# Mutating a minibinder against a halobacterial acyl-CoA thioesterase

The target is an acyl-CoA thioesterase from Halobacteria: MPTVLDTYIENRFRVQPNHANNNGTLHGGHLMKWLDEIGAMSAMRFAGETCVTARVNELDFERPIGIGDTALVEAYVYDAGRTSVHVALRAWREEPRSGETEKTTESSFTFVAIDEENRSTPVPELTVETDEGEQLRRRALKS

The starting binder has 64 residues: MDIEKLKERLPFAAELLAGYTGVKFVSPVRFYGQMSLAVMREDGEYDTLDITEEQAKEVEEFLS

A model of the two together, with the target as the first chain:
């Protein structure tokens, strides 16, 4: 039985010149791809199946991430339906030398688990076994 | 997602996506106060295209 914490994944991406707009900030398309990839990894860890993106819930990139900074992406499953997996996503600008972070977005994506024939397939029940897991779940449900 | 039906219902979306040969997924996204349409291509890469708030609402209604 997967727990909220079992599905927790974070990853870091260096922002390089080829990721940036003309003004030196991370292009929204690259940030979207990174959120989608890390969210899918969290969903697949939960489901044990391939997962495909079905919906992005209201997503607002509040602050730029510049060349030379790190994009830190965090994902975890906070809810599940019969075949759907609801993944909370946060992204941060991280200064690489100090490790200081500034949150730039908070959102959720909905994925659907599919079998080898691309048909939707059932997912396990999500469990919450720790105070930390419950706090994460409550945070995701609030947003 | 049924992109062809989206284009049929929303003429502005048909115009925005006219240059694409394959689109798997679209969604409204706000980027520094600017509403955009995130477009996932067949290769999994995303583009962002400017749209109005009203256009974003029309897409959300289609997706819901």
């Amino acid at each position: 039985m997967p727990t909220v914490l079992d599905t927790y994944i974070e990853n870091r991406f260096r922002v390089q010149p080829n990721h940036a707009n003309n003004n030196g900030t991370l292009h929204g398309g690259h940030l979207m791809k990174w959120l989608d990839e890390i969210g899918a990894m969290s969903a697949m860890r939960f489901a044990g199946e391939t997962c495909v993106t079905a919906r992005v819930n209201e997503l607002d990139f509040e602050r730029p991430i510049g060349i030379g900074d790190t994009a830190l992406v965090e994902a975890y499953v906070y809810d599940a339906g019969r075949t759907s997996v609801h993944v909370a996503l946060r992204a941060w600008r991280e200064e690489p030398r100090s490790g200081e972070t500034e949150k730039t977005t908070e959102s959720s994506f909905t994925f659907v688990a599919i079998d080898e024939e691309n048909r939707s397939t059932p997912v396990p029940e999500l469990t919450v076994e720790t105070d930390e897991g419950e706090q994460l779940r409550r945070r995701a449900l609030k947003s | 997602m049924d992109i062809e039906k989206l284009k049929e219902r929303l003429p502005f979306a048909a115009e925005l996506l006219a240059g694409y040969t394959g689109v798997k997924f679209v969604s409204p996204v706000r980027f520094y106060g600017q509403m955009s349409l995130a477009v996932m291509r067949e290769d999994g890469e995303y583009d962002t295209l400017d749209i109005t708030e009203e256009q974003a609402k029309e897409v959300e209604e289609f997706l819901s």

The site comprises a target helix (Gly28, Gly29, Met32, Lys33, Asp36), a strand (Thr53 to Val56) and a loop (Leu59 to Pro64). The binder's first strand pairs with the backbone of that loop, while its second and third strands face the helix.

All structures and effects here are computed, and none is measured in an experiment. Each variant is built on, and compared with, the best design so far, called the incumbent. Mutations are always in the binder.

Variant 1. Tyr32→Val replaces a loop residue that lies against target Phe61 through Pro64 and shares a backbone hydrogen bond with Phe61. The predicted effect is neutral, and the incumbent stays. Valine keeps the bond but packs only against target Pro64, suggesting that the ring's wider contact adds little.

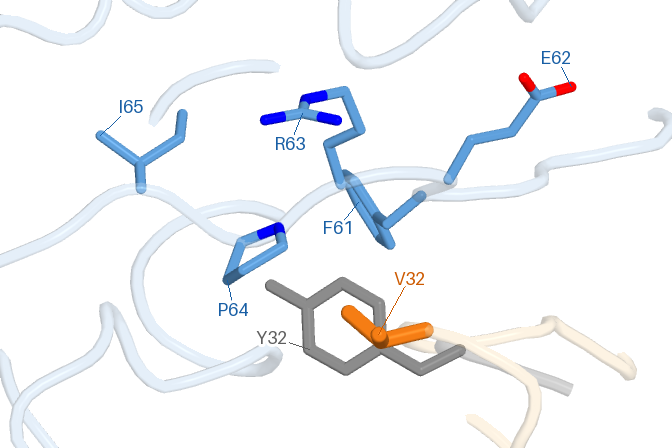
Tyr32→Val beside target Phe61 to Ile65, with the old side chain gray, the new one orange and target residues blue. Dashes in these pictures mark polar contacts in a single prediction; a bond that most other predictions lack is treated as absent in the text.

Variant 2. Val29→Ile enlarges a first-strand residue touching target Met32, Leu59 and Phe61, while Tyr32→Trp enlarges the ring on the target loop. The pair is predicted to weaken binding and is dropped. Tryptophan keeps tyrosine's contacts, but isoleucine loses target Met32, and binder Arg30 loses its salt bridge to target Asp60. Extra bulk at either position may disturb the fit.

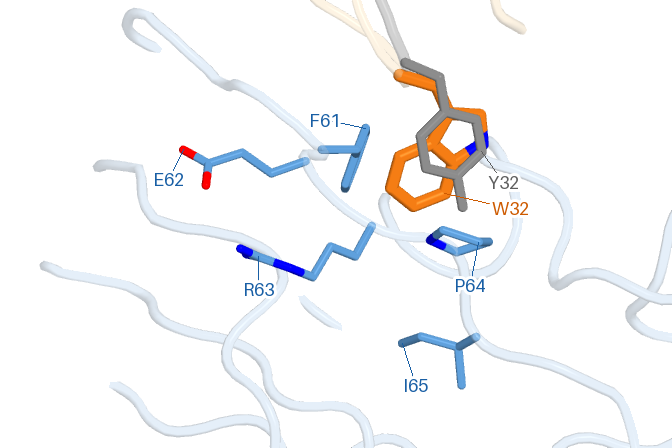
Tyr32→Trp beside target Phe61 to Ile65.

Variant 3. Ser27→Ala and Tyr32→Phe each remove a hydroxyl, one beside target Val56 and the other along target Phe61 to Pro64. The predicted effect is positive, making this the incumbent. Both positions keep their contacts, and binder Tyr46 gains a hydrogen bond to target Asp36. Alanine may suit its nonpolar neighbor better, though neither mutation can be credited separately.

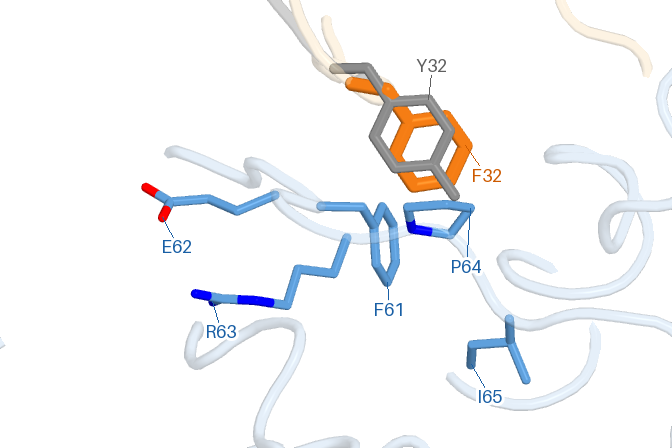
Tyr32→Phe beside target Phe61 to Ile65.

Variant 4. Arg30→Leu replaces a residue that pairs with the backbone of target Leu59 and Phe61 and forms a salt bridge with Asp60. Met40→His alters a second-strand residue that grazes target Asp36. Predicted binding weakens greatly, and both are discarded. Leucine retains the backbone bonds without the salt bridge, and histidine remains marginal. Binder Phe25 and Glu60 lose contacts with target Arg55, as does binder Ala38 with target Met32, so the cost may reflect a wider loosening.

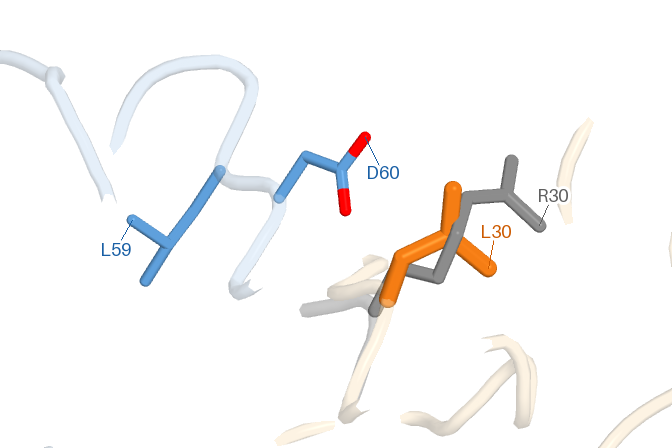
Arg30→Leu with target Leu59 and Asp60.

Variant 5. Gly44→Tyr and Thr48→Ser change the third strand, where glycine scarcely reaches target Lys33 and threonine rests on target Gly28. The predicted effect is strongly negative, so the incumbent stands. Tyrosine meets target Lys33, Asp36 and Glu37, hydrogen bonding to Asp36, while serine has no lasting contact. The binder shifts, and its Phe25 leaves target Ala54 and Arg55. The new contacts seem to come at the expense of the original seating.

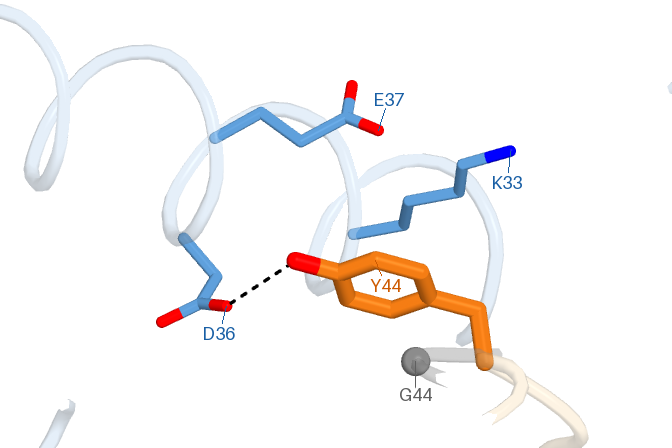
Gly44→Tyr with target Lys33, Asp36 and Glu37.

Variant 6. Phe25→Asn removes a first-strand ring that covers target Thr53 to Val56. This is predicted to weaken binding, and phenylalanine stays. Asparagine hydrogen bonds to the backbone of target Thr53, which apparently cannot repay the loss of broad packing.

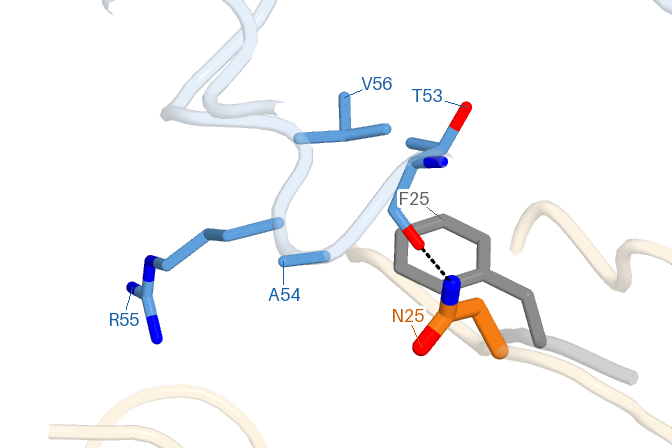
Phe25→Asn against target Thr53 to Val56.

Variant 7. Arg30→Lys shortens the salt-bridge partner of target Asp60 while keeping its charge. Predicted binding is essentially unchanged, and arginine is retained. Lysine preserves the backbone bonds and the packing against Asp60 but not the salt bridge, which therefore looks dispensable and is unlikely by itself to explain variant 4.

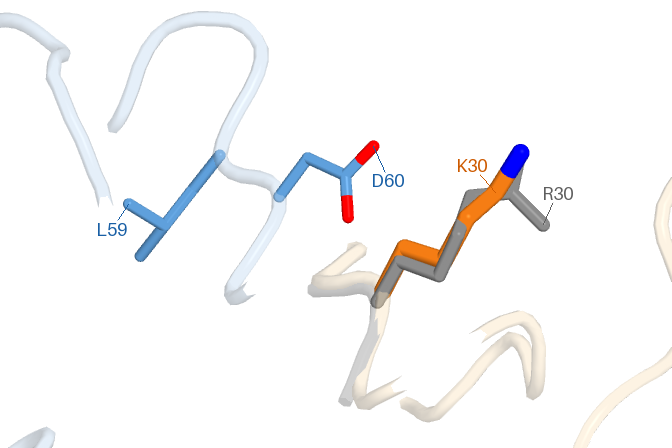
Arg30→Lys with target Leu59 and Asp60.

Variant 8. Tyr46→Leu replaces a third-strand ring spanning target Gly29, Met32, Lys33 and Asp36, and Glu60→Asp shortens a helix residue paired with target Arg55. The predicted effect is negative, and neither is kept. Aspartate maintains the salt bridge, whereas leucine reaches only target Gly29 and Met32. Reduced coverage of the target helix is the likelier cause, though it is not isolated.

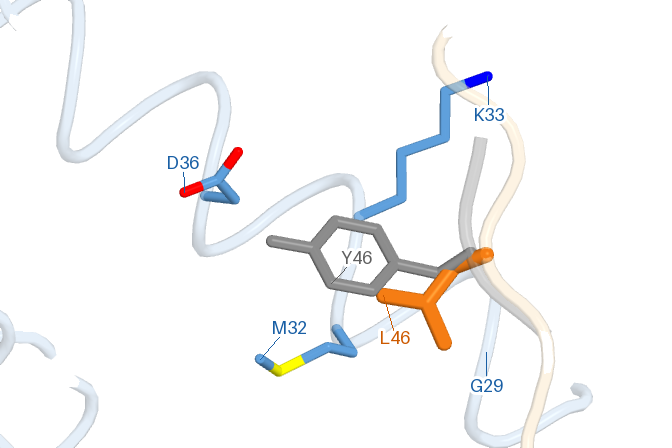
Tyr46→Leu facing target Gly29, Met32, Lys33 and Asp36.

Variant 9. Tyr46→Leu removes the same ring from the target helix, now alongside Ser64→Arg at the binder's terminus, which brushes target Arg55. The combination is predicted to weaken binding severely and is set aside. No reliable binding arrangement emerges, so contacts cannot explain the result. Repulsion between the arginines could conceivably compound the loss of the ring.

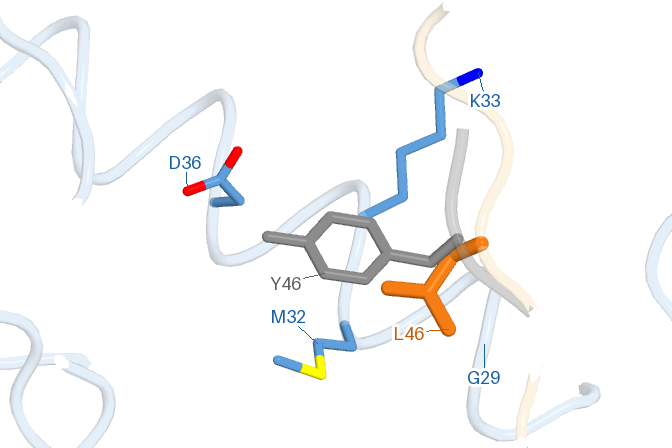
Tyr46→Leu with target Gly29, Met32, Lys33 and Asp36.

Variant 10. Phe25→Lys puts a flexible, positively charged chain in place of the ring on target Thr53 to Val56. With a strongly negative predicted effect, it is rejected. Lysine touches only target Ala54, and binder Ala38 loses target Met32. The slender chain probably cannot substitute for a flat, nonpolar face.

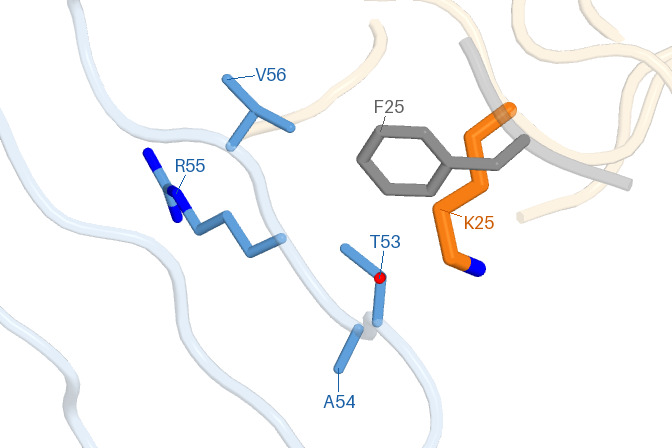
Phe25→Lys against target Thr53 to Val56.

Variant 11. Phe25→Glu brings the opposite charge to that same stretch of target strand. Predicted binding falls sharply, leaving the incumbent in place. The binder cannot be positioned with confidence. Since an amide and both charges all fare poorly, the position appears to need hydrophobic packing.

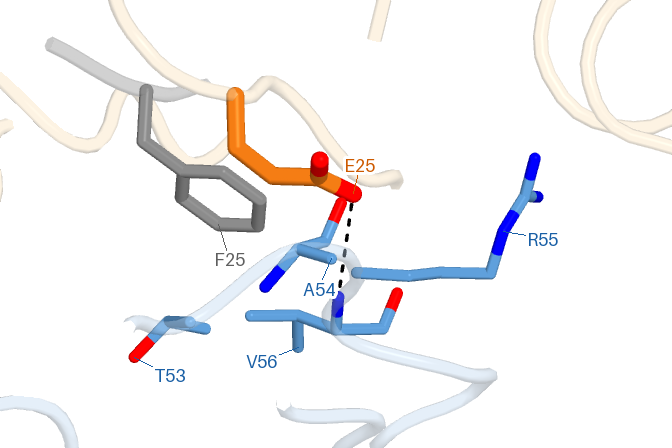
Phe25→Glu with target Thr53 to Val56.

Variant 12. Phe32→Val trims the residue along target Phe61 to Pro64, and Met40→Lys adds a charge at the fringe of target Asp36. Together they are predicted to strengthen binding, and both join the incumbent. Lysine forms a salt bridge with Asp36, while valine keeps the backbone bond and touches target Arg63 and Pro64. Because valine is neutral in variant 1, the salt bridge is a plausible source of the gain, although lysine is never tested alone.

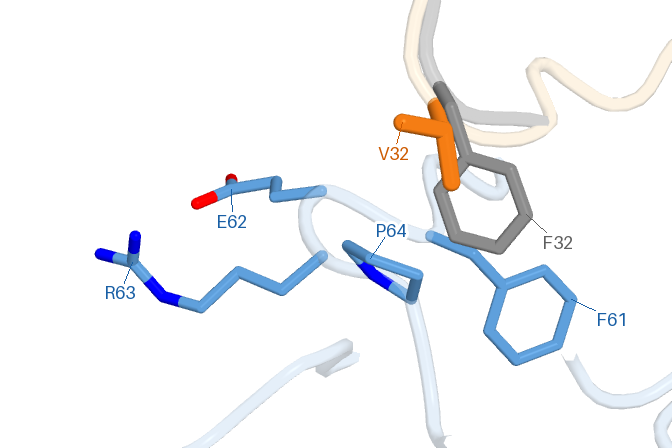
Phe32→Val beside target Phe61 to Pro64.

Variant 13. Val29→Lys and Phe31→Gly alter first-strand residues that both contact target Met32 and Phe61. The predicted effect is large and negative, and the pair is discarded. There is no dependable model of the complex, but placing a charge in this nonpolar cluster while deleting a ring would be expected to disrupt it.

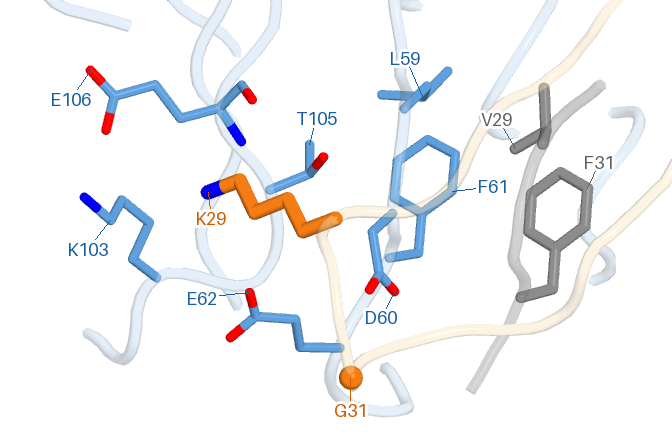
Val29→Lys and Phe31→Gly, laid onto the incumbent's pose, near target Leu59 to Glu62, Lys103, Thr105 and Glu106.

Variant 14. Tyr46→Trp enlarges the ring that lies across the target helix and hydrogen bonds to its Asp36. The mutation is predicted to strengthen binding and is carried forward. Tryptophan touches the same residues without that bond, and binder Phe25 regains contacts with target Ala54 and Arg55 lost in variant 12. Aromatic area seems to matter more than the hydroxyl, perhaps because target Gly29 leaves room for a broad ring.

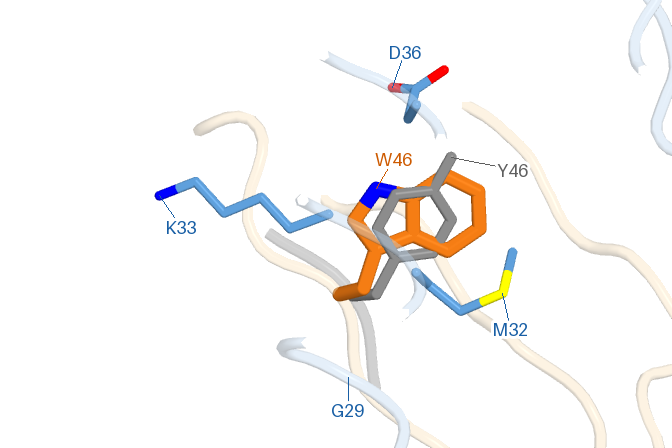
Tyr46→Trp facing target Gly29, Met32, Lys33 and Asp36.

Variant 15. Phe31→Tyr adds a hydroxyl to the ring among target Gly28, Met32 and Phe61, and Val32→Tyr restores the starting residue beside target Arg63 and Pro64. The predicted effect is negative, so the incumbent holds. Binder Tyr31 gains a hydrogen bond to the backbone of target Gly28, and binder Tyr32 adds packing against target Phe61. These contacts do not explain the decline, though burying a hydroxyl may carry a cost.

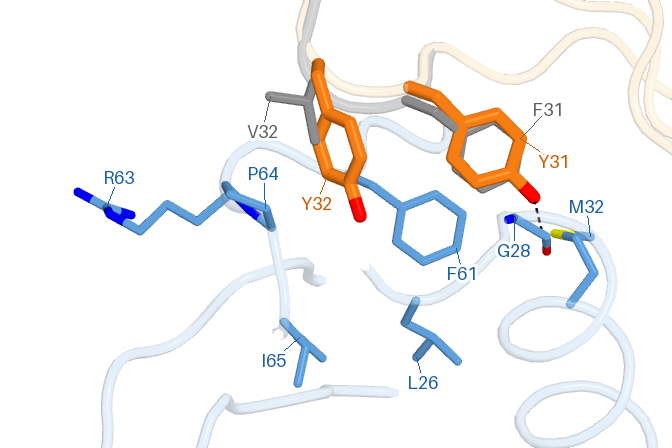
Phe31→Tyr and Val32→Tyr with target Gly28, Met32, Phe61, Arg63 and Pro64.

Variant 16. Thr48→Leu changes the residue resting on target Gly28, and Leu63→Gln changes a helix residue with no persistent target contact. Predicted binding stays about level, and neither is adopted. Leucine still meets Gly28, and the backbone of binder Gln63 hydrogen bonds to target Arg55. Both positions appear to allow some variation.

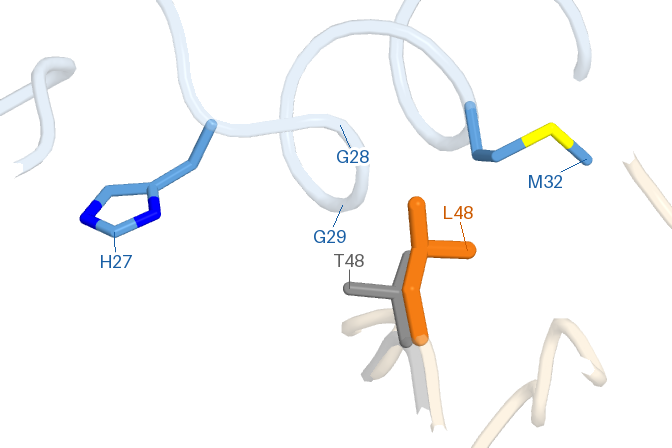
Thr48→Leu near target His27, Gly28, Gly29 and Met32.

The best design is variant 14, which carries Ser27→Ala, Tyr32→Val, Met40→Lys and Tyr46→Trp and is predicted to bind far better than the start: MDIEKLKERLPFAAELLAGYTGVKFVAPVRFVGQMSLAVKREDGEWDTLDITEEQAKEVEEFLS

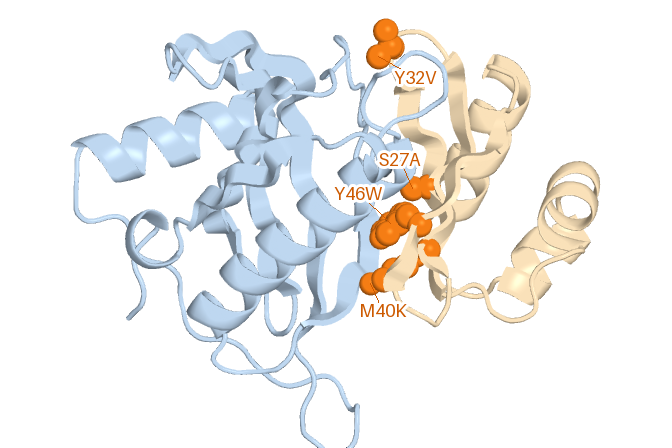
The final complex, with the target pale blue, the binder pale orange and side chains that differ from the start as orange spheres.

Against this target, the predictions favor a binder whose residues 30 and 32 pair with the backbone of target Leu59 and Phe61, supported by nonpolar side chains. Binder Phe25 covers the target strand, Ala27 sits against target Val56, and binder Val29 and Phe31 gather around target Met32 and Phe61. Opposite the target helix, they favor a large aromatic at binder position 46, tryptophan above all, and probably lysine at 40 to pair with target Asp36. Binder position 30 accepts arginine or lysine, and 32 needs no ring.

The predictions most clearly disfavor polar or charged residues at binder position 25. Paired mutations also argue, less directly, against leucine at 46, added bulk or charge at 29, removing or hydroxylating the ring at 31, and combining Leu30 with His40 or Tyr44 with Ser48. Overall, they favor preserving broad nonpolar packing over adding hydrogen bonds.